The target is a glutathione-dependent peroxiredoxin from Alphaproteobacteria, an enzyme that reduces peroxides. The site combines a loop near its N terminus with strands toward its C terminus, and the binder is a nanobody that reaches it with all three CDR loops and part of its framework.

Target sequence: MTISLGDTLPSVTLFTKNENEVQKFDLSKWSLNKKVVFFFVPGAFTQTCSKQHLPGFVSKRDEFAKKGVDAVACISVNDPHVMLAWGHQSGAIGKIEMLSDPKAEFATALGTVKDFGQPLGIRSKRCGFVTEGGLITYLHIEEPGELSGSSAIEMLAALSC

Starting nanobody: QVQLVESGGGLVQAGDSLRLSCAASGLISRLDIMGWFRQAPGREREFVASIKLRTGTTYGTDSVKGRFAISRDNAKNTMYLQMNSLKPEDTAVYYCAAFETIGKTRLKVYWGQGTQVTVSS

Every structure and outcome here comes from computation, with nothing measured at the bench. Residues are numbered sequentially along each chain, not by an antibody scheme. Each round mutates the best nanobody so far, the incumbent, and is judged against it.

## Round 1: positions 59 and 106

The binder takes arginine in place of Tyr59 and leucine in place of Arg106. Tyr59, in CDR2, hydrogen-bonds to target Asp7 and rests on Thr8, while Arg106, in CDR3, lies against target Tyr138 and Ala158.

The variant ranks far lower and cannot be placed reliably on the target. Losing the tyrosine's contacts may matter, but either mutation could be responsible.

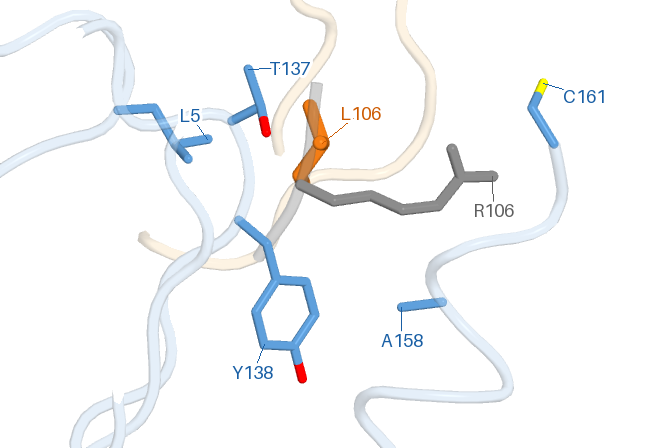
Leucine in place of Arg106 near target Tyr138 and Ala158, with the old side chain gray, the new one orange and target residues blue. The close-ups each come from a single predicted structure, whose polar contacts are dashed; a bond that most other predictions lack is treated as absent in the text.

## Round 2: positions 33 and 50

Next come valine in place of Ile33, a CDR1 residue touching target Gly6, and arginine in place of Ser50, a CDR2 residue grazing target Leu135.

Computed binding goes down. Arg50 hydrogen-bonds to the backbone of target Gly6 and meets Leu135, but Val33 only brushes Gly6. Binder Tyr59 also loses target Asp7, and binder Phe47 loses Leu135. The arginine may gain its contacts at its neighbors' expense.

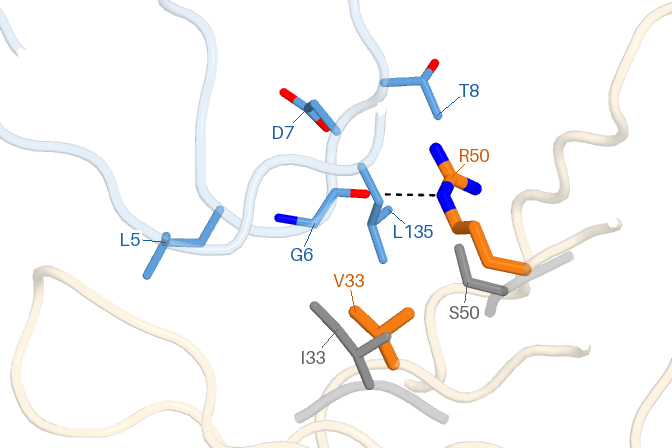
Arginine in place of Ser50 and valine in place of Ile33, near target Gly6, Asp7 and Leu135.

## Round 3: positions 50 and 107

This round pairs alanine in place of Ser50, beside target Leu135, with tryptophan in place of Leu107. That CDR3 leucine nestles against target Leu5 and Thr137, and shares a backbone hydrogen bond with Thr137.

The pair is predicted to be severely damaging, leaving no dependable pose. Tryptophan may be too large for the leucine's space.

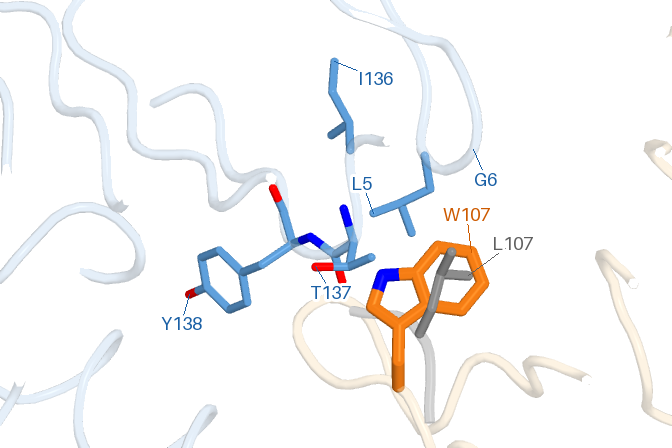
Tryptophan in place of Leu107, overlaid on the earlier pose near target Leu5 and Thr137.

## Round 4: positions 33 and 107

Phenylalanine goes in place of both Ile33, which touches target Gly6, and Leu107, which touches target Leu5 and Thr137.

Computed binding drops sharply, and the arrangement becomes uncertain. Rigid rings could crowd the target's N-terminal loop from either position.

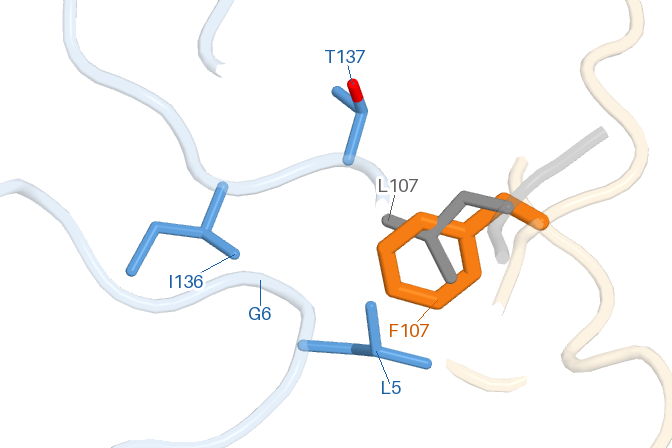
Phenylalanine in place of Leu107, near target Leu5, Gly6 and Thr137.

## Round 5: positions 105 and 107

CDR3 receives lysine in place of Thr105 and glutamine in place of Leu107. The threonine leans on target Tyr138 and bonds backbone to backbone with Leu139, as the leucine does with Thr137.

This design ranks much lower, with no trustworthy pose. A polar amide probably substitutes poorly for leucine against target Leu5.

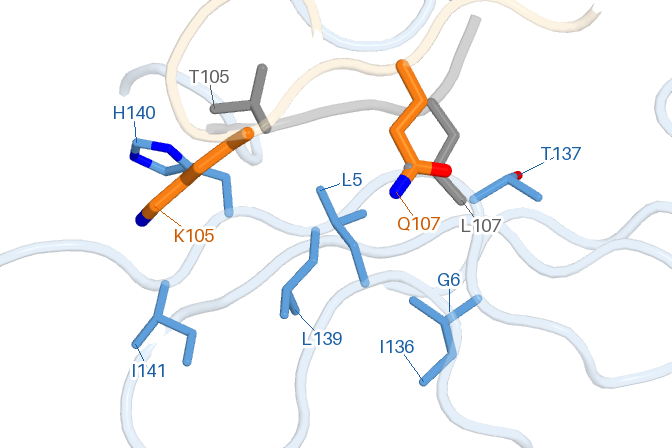
Glutamine in place of Leu107 and lysine in place of Thr105, overlaid on the earlier pose near target Leu5, Thr137 and His140.

## Round 6: position 105

Lysine in place of Thr105, the neighbor of target Tyr138 and Leu139, now appears alone.

It is predicted to be advantageous and enters the incumbent. Lys105 keeps the threonine's contacts and adds packing and a hydrogen bond with target His140, probably thanks to its greater reach. Elsewhere, binder Thr61 meets target Leu32, while binder Arg106 leaves Ala158. This points to glutamine as the problem in round 5.

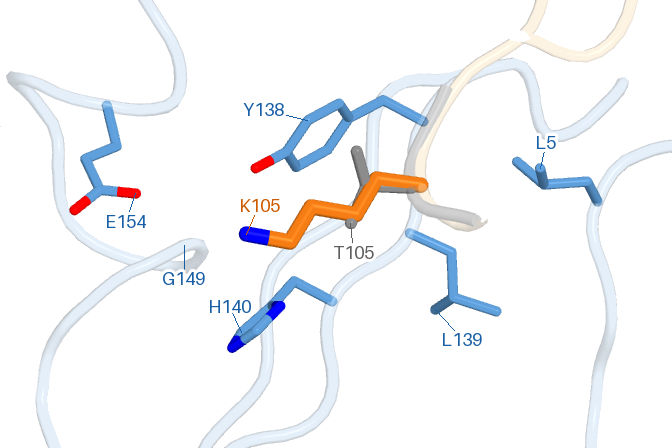
Lysine in place of Thr105, near target Tyr138, Leu139 and His140.

## Round 7: positions 52 and 59

CDR2 gets alanine in place of both Lys52 and Tyr59. They hold target Asp7 by a salt bridge and a hydrogen bond, respectively.

Computed binding falls steeply, and no reliable pose emerges. Methyl groups can supply neither interaction, which suggests that Asp7 is an important anchor.

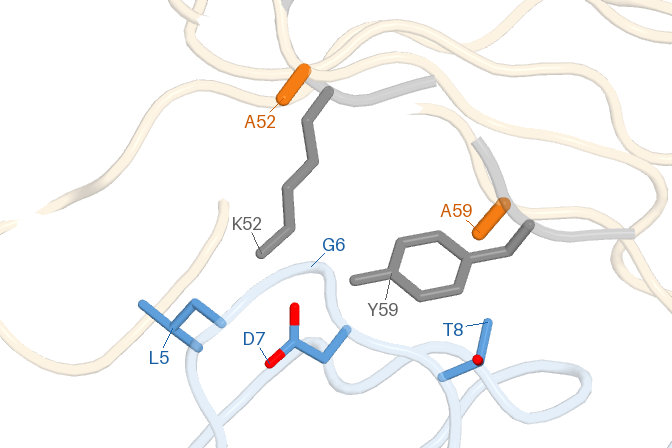
Alanine in place of Lys52 and Tyr59, near target Gly6, Asp7 and Thr8.

## Round 8: positions 52 and 107

Leucine in place of Lys52, the salt-bridge partner of target Asp7, accompanies glutamine in place of Leu107, which sits on target Leu5 and Thr137.

The result ranks far lower, its position unresolved. Removing a paired charge and making a hydrophobic contact polar could both contribute.

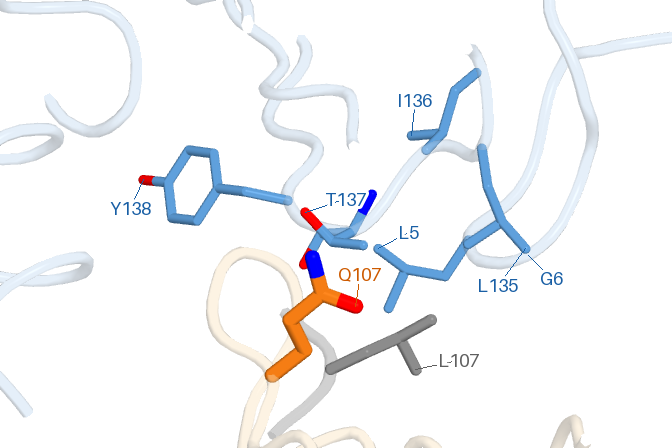
Glutamine in place of Leu107, overlaid on the earlier pose near target Leu5 and Thr137.

## Round 9: positions 105 and 107

The mutations are isoleucine in place of Lys105, which reaches target Tyr138 and His140, and asparagine in place of Leu107, next to target Leu5 and Thr137.

They are predicted to be very damaging, and no credible pose remains. Short, polar asparagine likely cannot reproduce the leucine's packing, while the isoleucine's share is unknown.

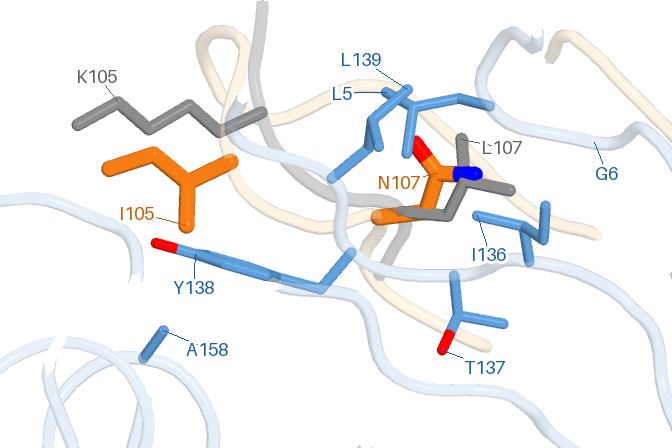
Isoleucine in place of Lys105 and asparagine in place of Leu107, overlaid on the earlier pose near target Leu5, Thr137 and Tyr138.

## Round 10: positions 33 and 103

Valine in place of Ile33, against target Gly6, comes with asparagine in place of Gly103, a CDR3 residue without a consistent target contact.

Computed binding goes up greatly, and both mutations are carried forward. Val33 still rests on target Gly6, and Asn103 just grazes Leu5. Binder Arg106 trades target Tyr138 for a hydrogen bond to the Ala158 backbone, and binder Trp111 meets target Glu132. These modest changes hardly explain so large a gain. Replacing flexible glycine may steady CDR3, but neither mutation is tested alone.

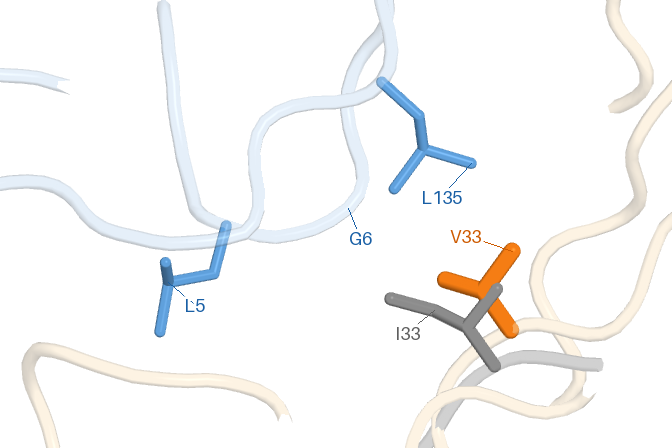
Valine in place of Ile33, near target Leu5, Gly6 and Leu135.

## Round 11: position 107

The sole mutation is isoleucine in place of Leu107, at the contact with target Leu5 and Thr137.

It ranks far lower and yields no dependable pose. Isoleucine matches leucine in size and is also hydrophobic, but it branches closer to the backbone, so this position appears to depend on shape.

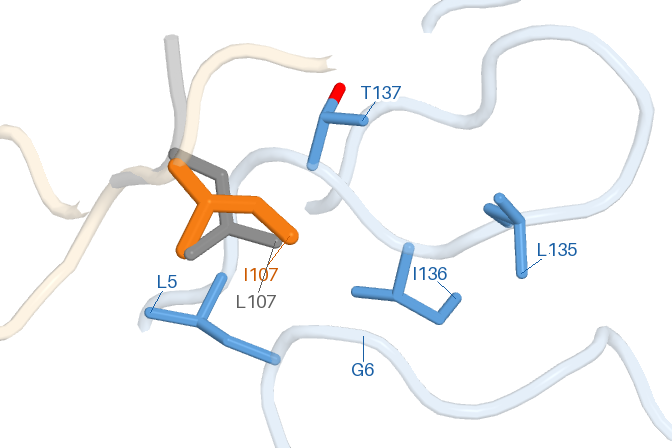
Isoleucine in place of Leu107, near target Leu5 and Thr137.

## Round 12: positions 59 and 107

Phenylalanine in place of Tyr59 removes the hydroxyl from a residue bonded to target Asp7. Aspartate in place of Leu107 puts a charge beside target Leu5 and Thr137.

Computed binding plunges, with no clear placement. Burying a carboxylate could explain this by itself, so the hydroxyl's value stays open.

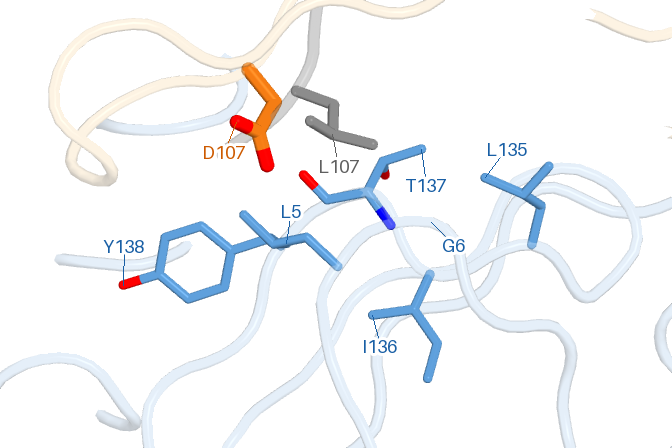
Aspartate in place of Leu107, overlaid on the earlier pose near target Leu5 and Thr137.

## Round 13: positions 106 and 107

Proline in place of Arg106, which bonds to the backbone of target Ala158, joins isoleucine in place of Leu107, on target Leu5 and Thr137.

The combination is predicted to be strongly damaging and lacks a reliable pose. Isoleucine does this alone, so little can be inferred about proline.

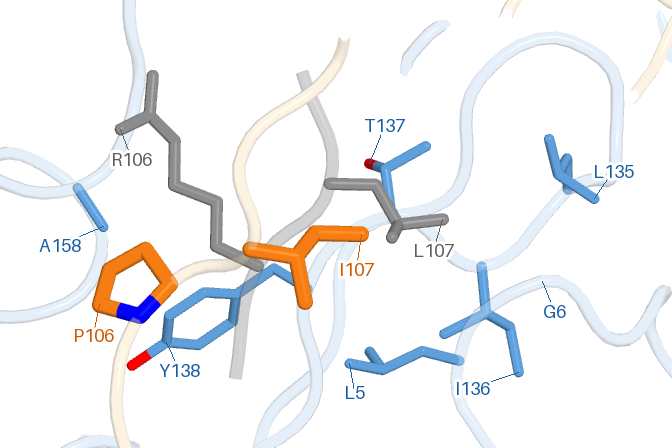
Isoleucine in place of Leu107 and proline in place of Arg106, near target Leu5, Thr137 and Ala158.

## Round 14: positions 32 and 105

The binder takes threonine in place of Asp32, a CDR1 residue brushing target Leu5, and phenylalanine in place of Lys105, which contacts target Tyr138 and His140.

The pair is predicted to be tolerated, ranking about level, and the incumbent stays. Thr32 makes no lasting contact. Phe105 loses the hydrogen bond to target His140 but keeps the packing and the backbone bond to Leu139, suggesting that reach matters more here than charge.

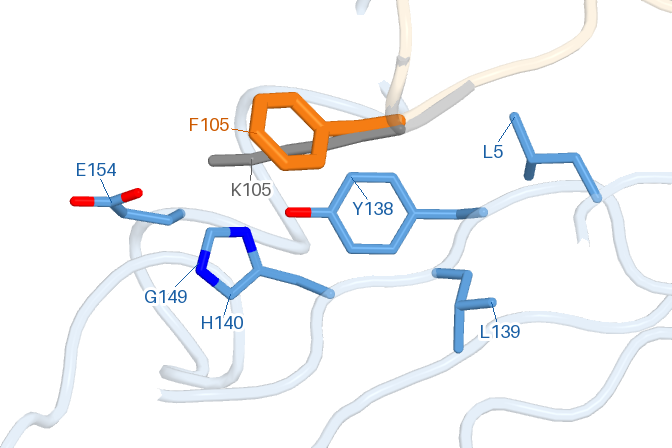
Phenylalanine in place of Lys105, near target Tyr138, Leu139 and His140.

## Round 15: positions 50 and 99

Methionine goes in place of Ser50, which skims target Thr8 and Leu135, and isoleucine in place of Phe99, whose CDR3 ring covers target Leu135 and Thr137.

The variant ranks much lower. Neither new side chain holds a contact, and the nanobody shifts, separating its Val33 from target Gly6 and its Phe37 from target Glu132. Losing the ring or adding bulk at position 50 may unseat it.

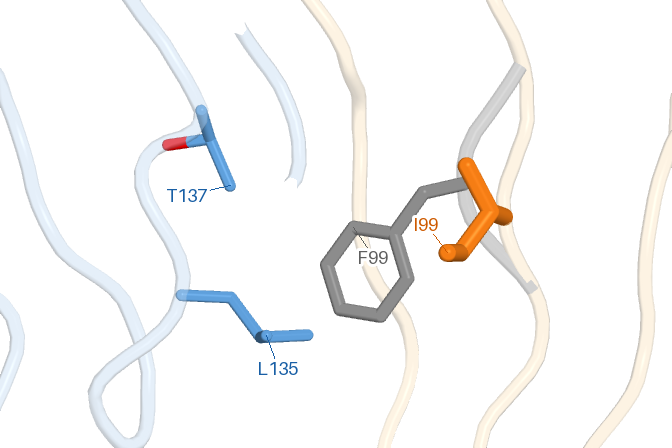
Isoleucine in place of Phe99, near target Leu135 and Thr137.

## Round 16: positions 50 and 59

Lysine in place of Ser50, lightly touching target Thr8 and Leu135, is combined with aspartate in place of Tyr59, a hydrogen-bond partner of target Asp7.

Computed binding goes down sharply. Lys50 bonds to the backbone of target Gly6, but Asp59 only grazes Thr8, and binder Phe47 loses its backbone bond to target Leu32. A short acid is probably a poor neighbor for the target's acidic Asp7.

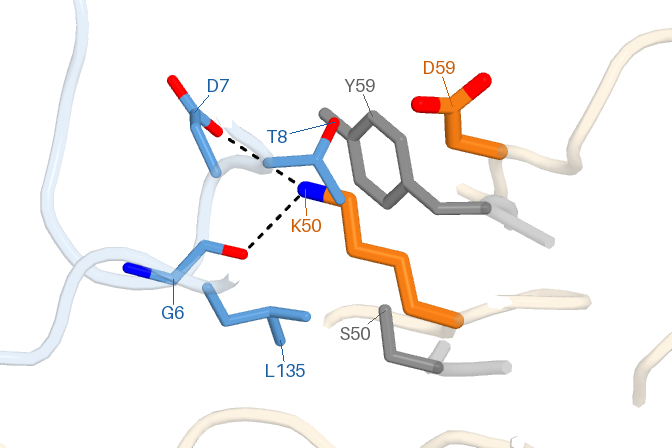
Lysine in place of Ser50 and aspartate in place of Tyr59, near target Gly6, Asp7 and Thr8.

## Round 17: positions 32 and 109

Glutamate in place of Asp32, at the fringe of target Leu5, accompanies arginine in place of Val109, a CDR3 residue with no regular target contact.

The design ranks higher and becomes the incumbent. Arg109 forms a salt bridge with target Glu132, while Glu32 remains peripheral. Binder Trp111 leaves Glu132, and binder Lys105 loses its hydrogen bond to His140. The new charge pair is a plausible cause, though the mutations are not separated.

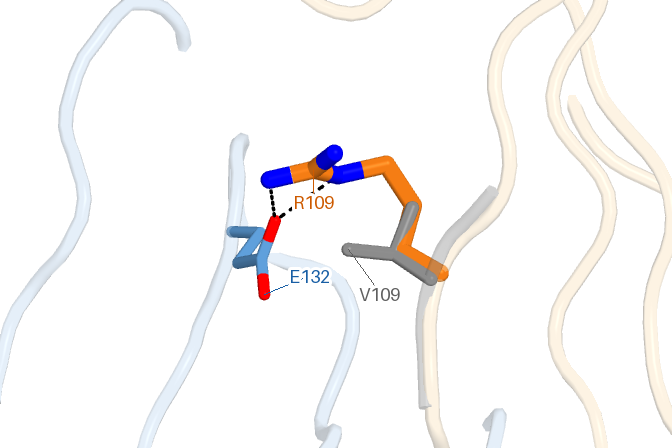
Arginine in place of Val109, near target Glu132.

## Round 18: positions 99 and 109

This round brings methionine in place of Phe99, over target Leu135 and Thr137, and glutamate in place of Arg109, the partner of target Glu132.

The pair is predicted to be damaging and is dropped. Met99 retains only target Thr137. Glu109 touches that residue too, but sets its negative charge beside target Glu132. Repulsion and reduced packing may both contribute.

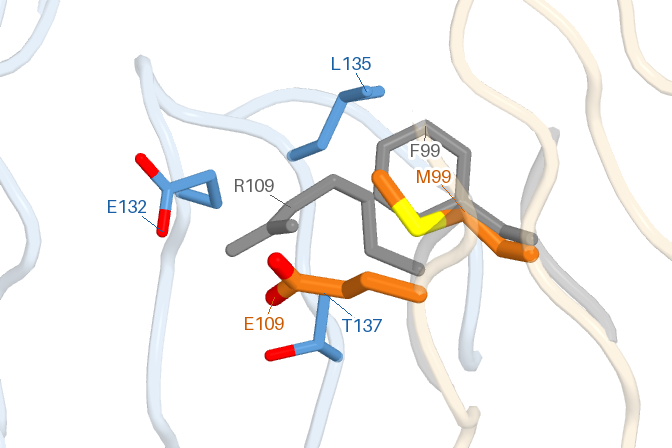
Methionine in place of Phe99 and glutamate in place of Arg109, near target Glu132, Leu135 and Thr137.

## What the predictions favor

The best design comes from round 17 and ranks far above the start, with a confidently predicted interface. It carries Glu32, Val33, Asn103, Lys105 and Arg109.

Final nanobody: QVQLVESGGGLVQAGDSLRLSCAASGLISRLEVMGWFRQAPGREREFVASIKLRTGTTYGTDSVKGRFAISRDNAKNTMYLQMNSLKPEDTAVYYCAAFETINKKRLKRYWGQGTQVTVSS

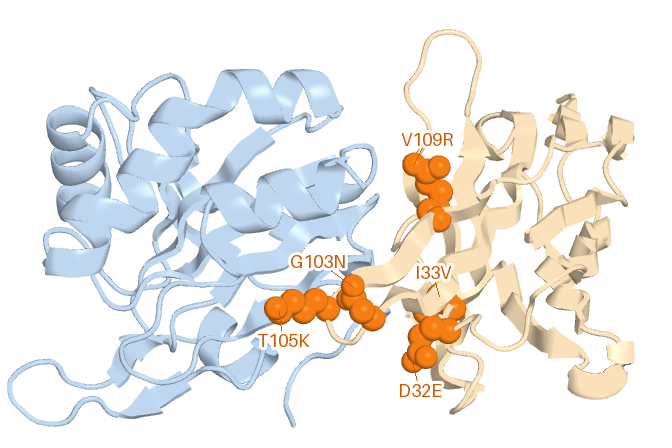
The final complex, with the target pale blue, the binder pale orange and side chains that differ from the start as orange spheres.

The predictions favor a CDR3 whose backbone pairs with target Thr137 and Leu139. Along it they prefer leucine at 107, a side chain at 105 long enough to reach target His140, an aromatic ring at 99 over target Leu135, and a positive charge at 109 facing target Glu132. On the target's N-terminal loop, they favor binder Lys52 and Tyr59 holding Asp7, and binder Val33 on Gly6 in combination with Asn103 in CDR3.

They disfavor every tested replacement of binder Leu107, even isoleucine. On the less direct evidence of paired mutations, they also argue against long side chains at binder position 50, acids at 59 or 109, and leaving target Asp7 without partners.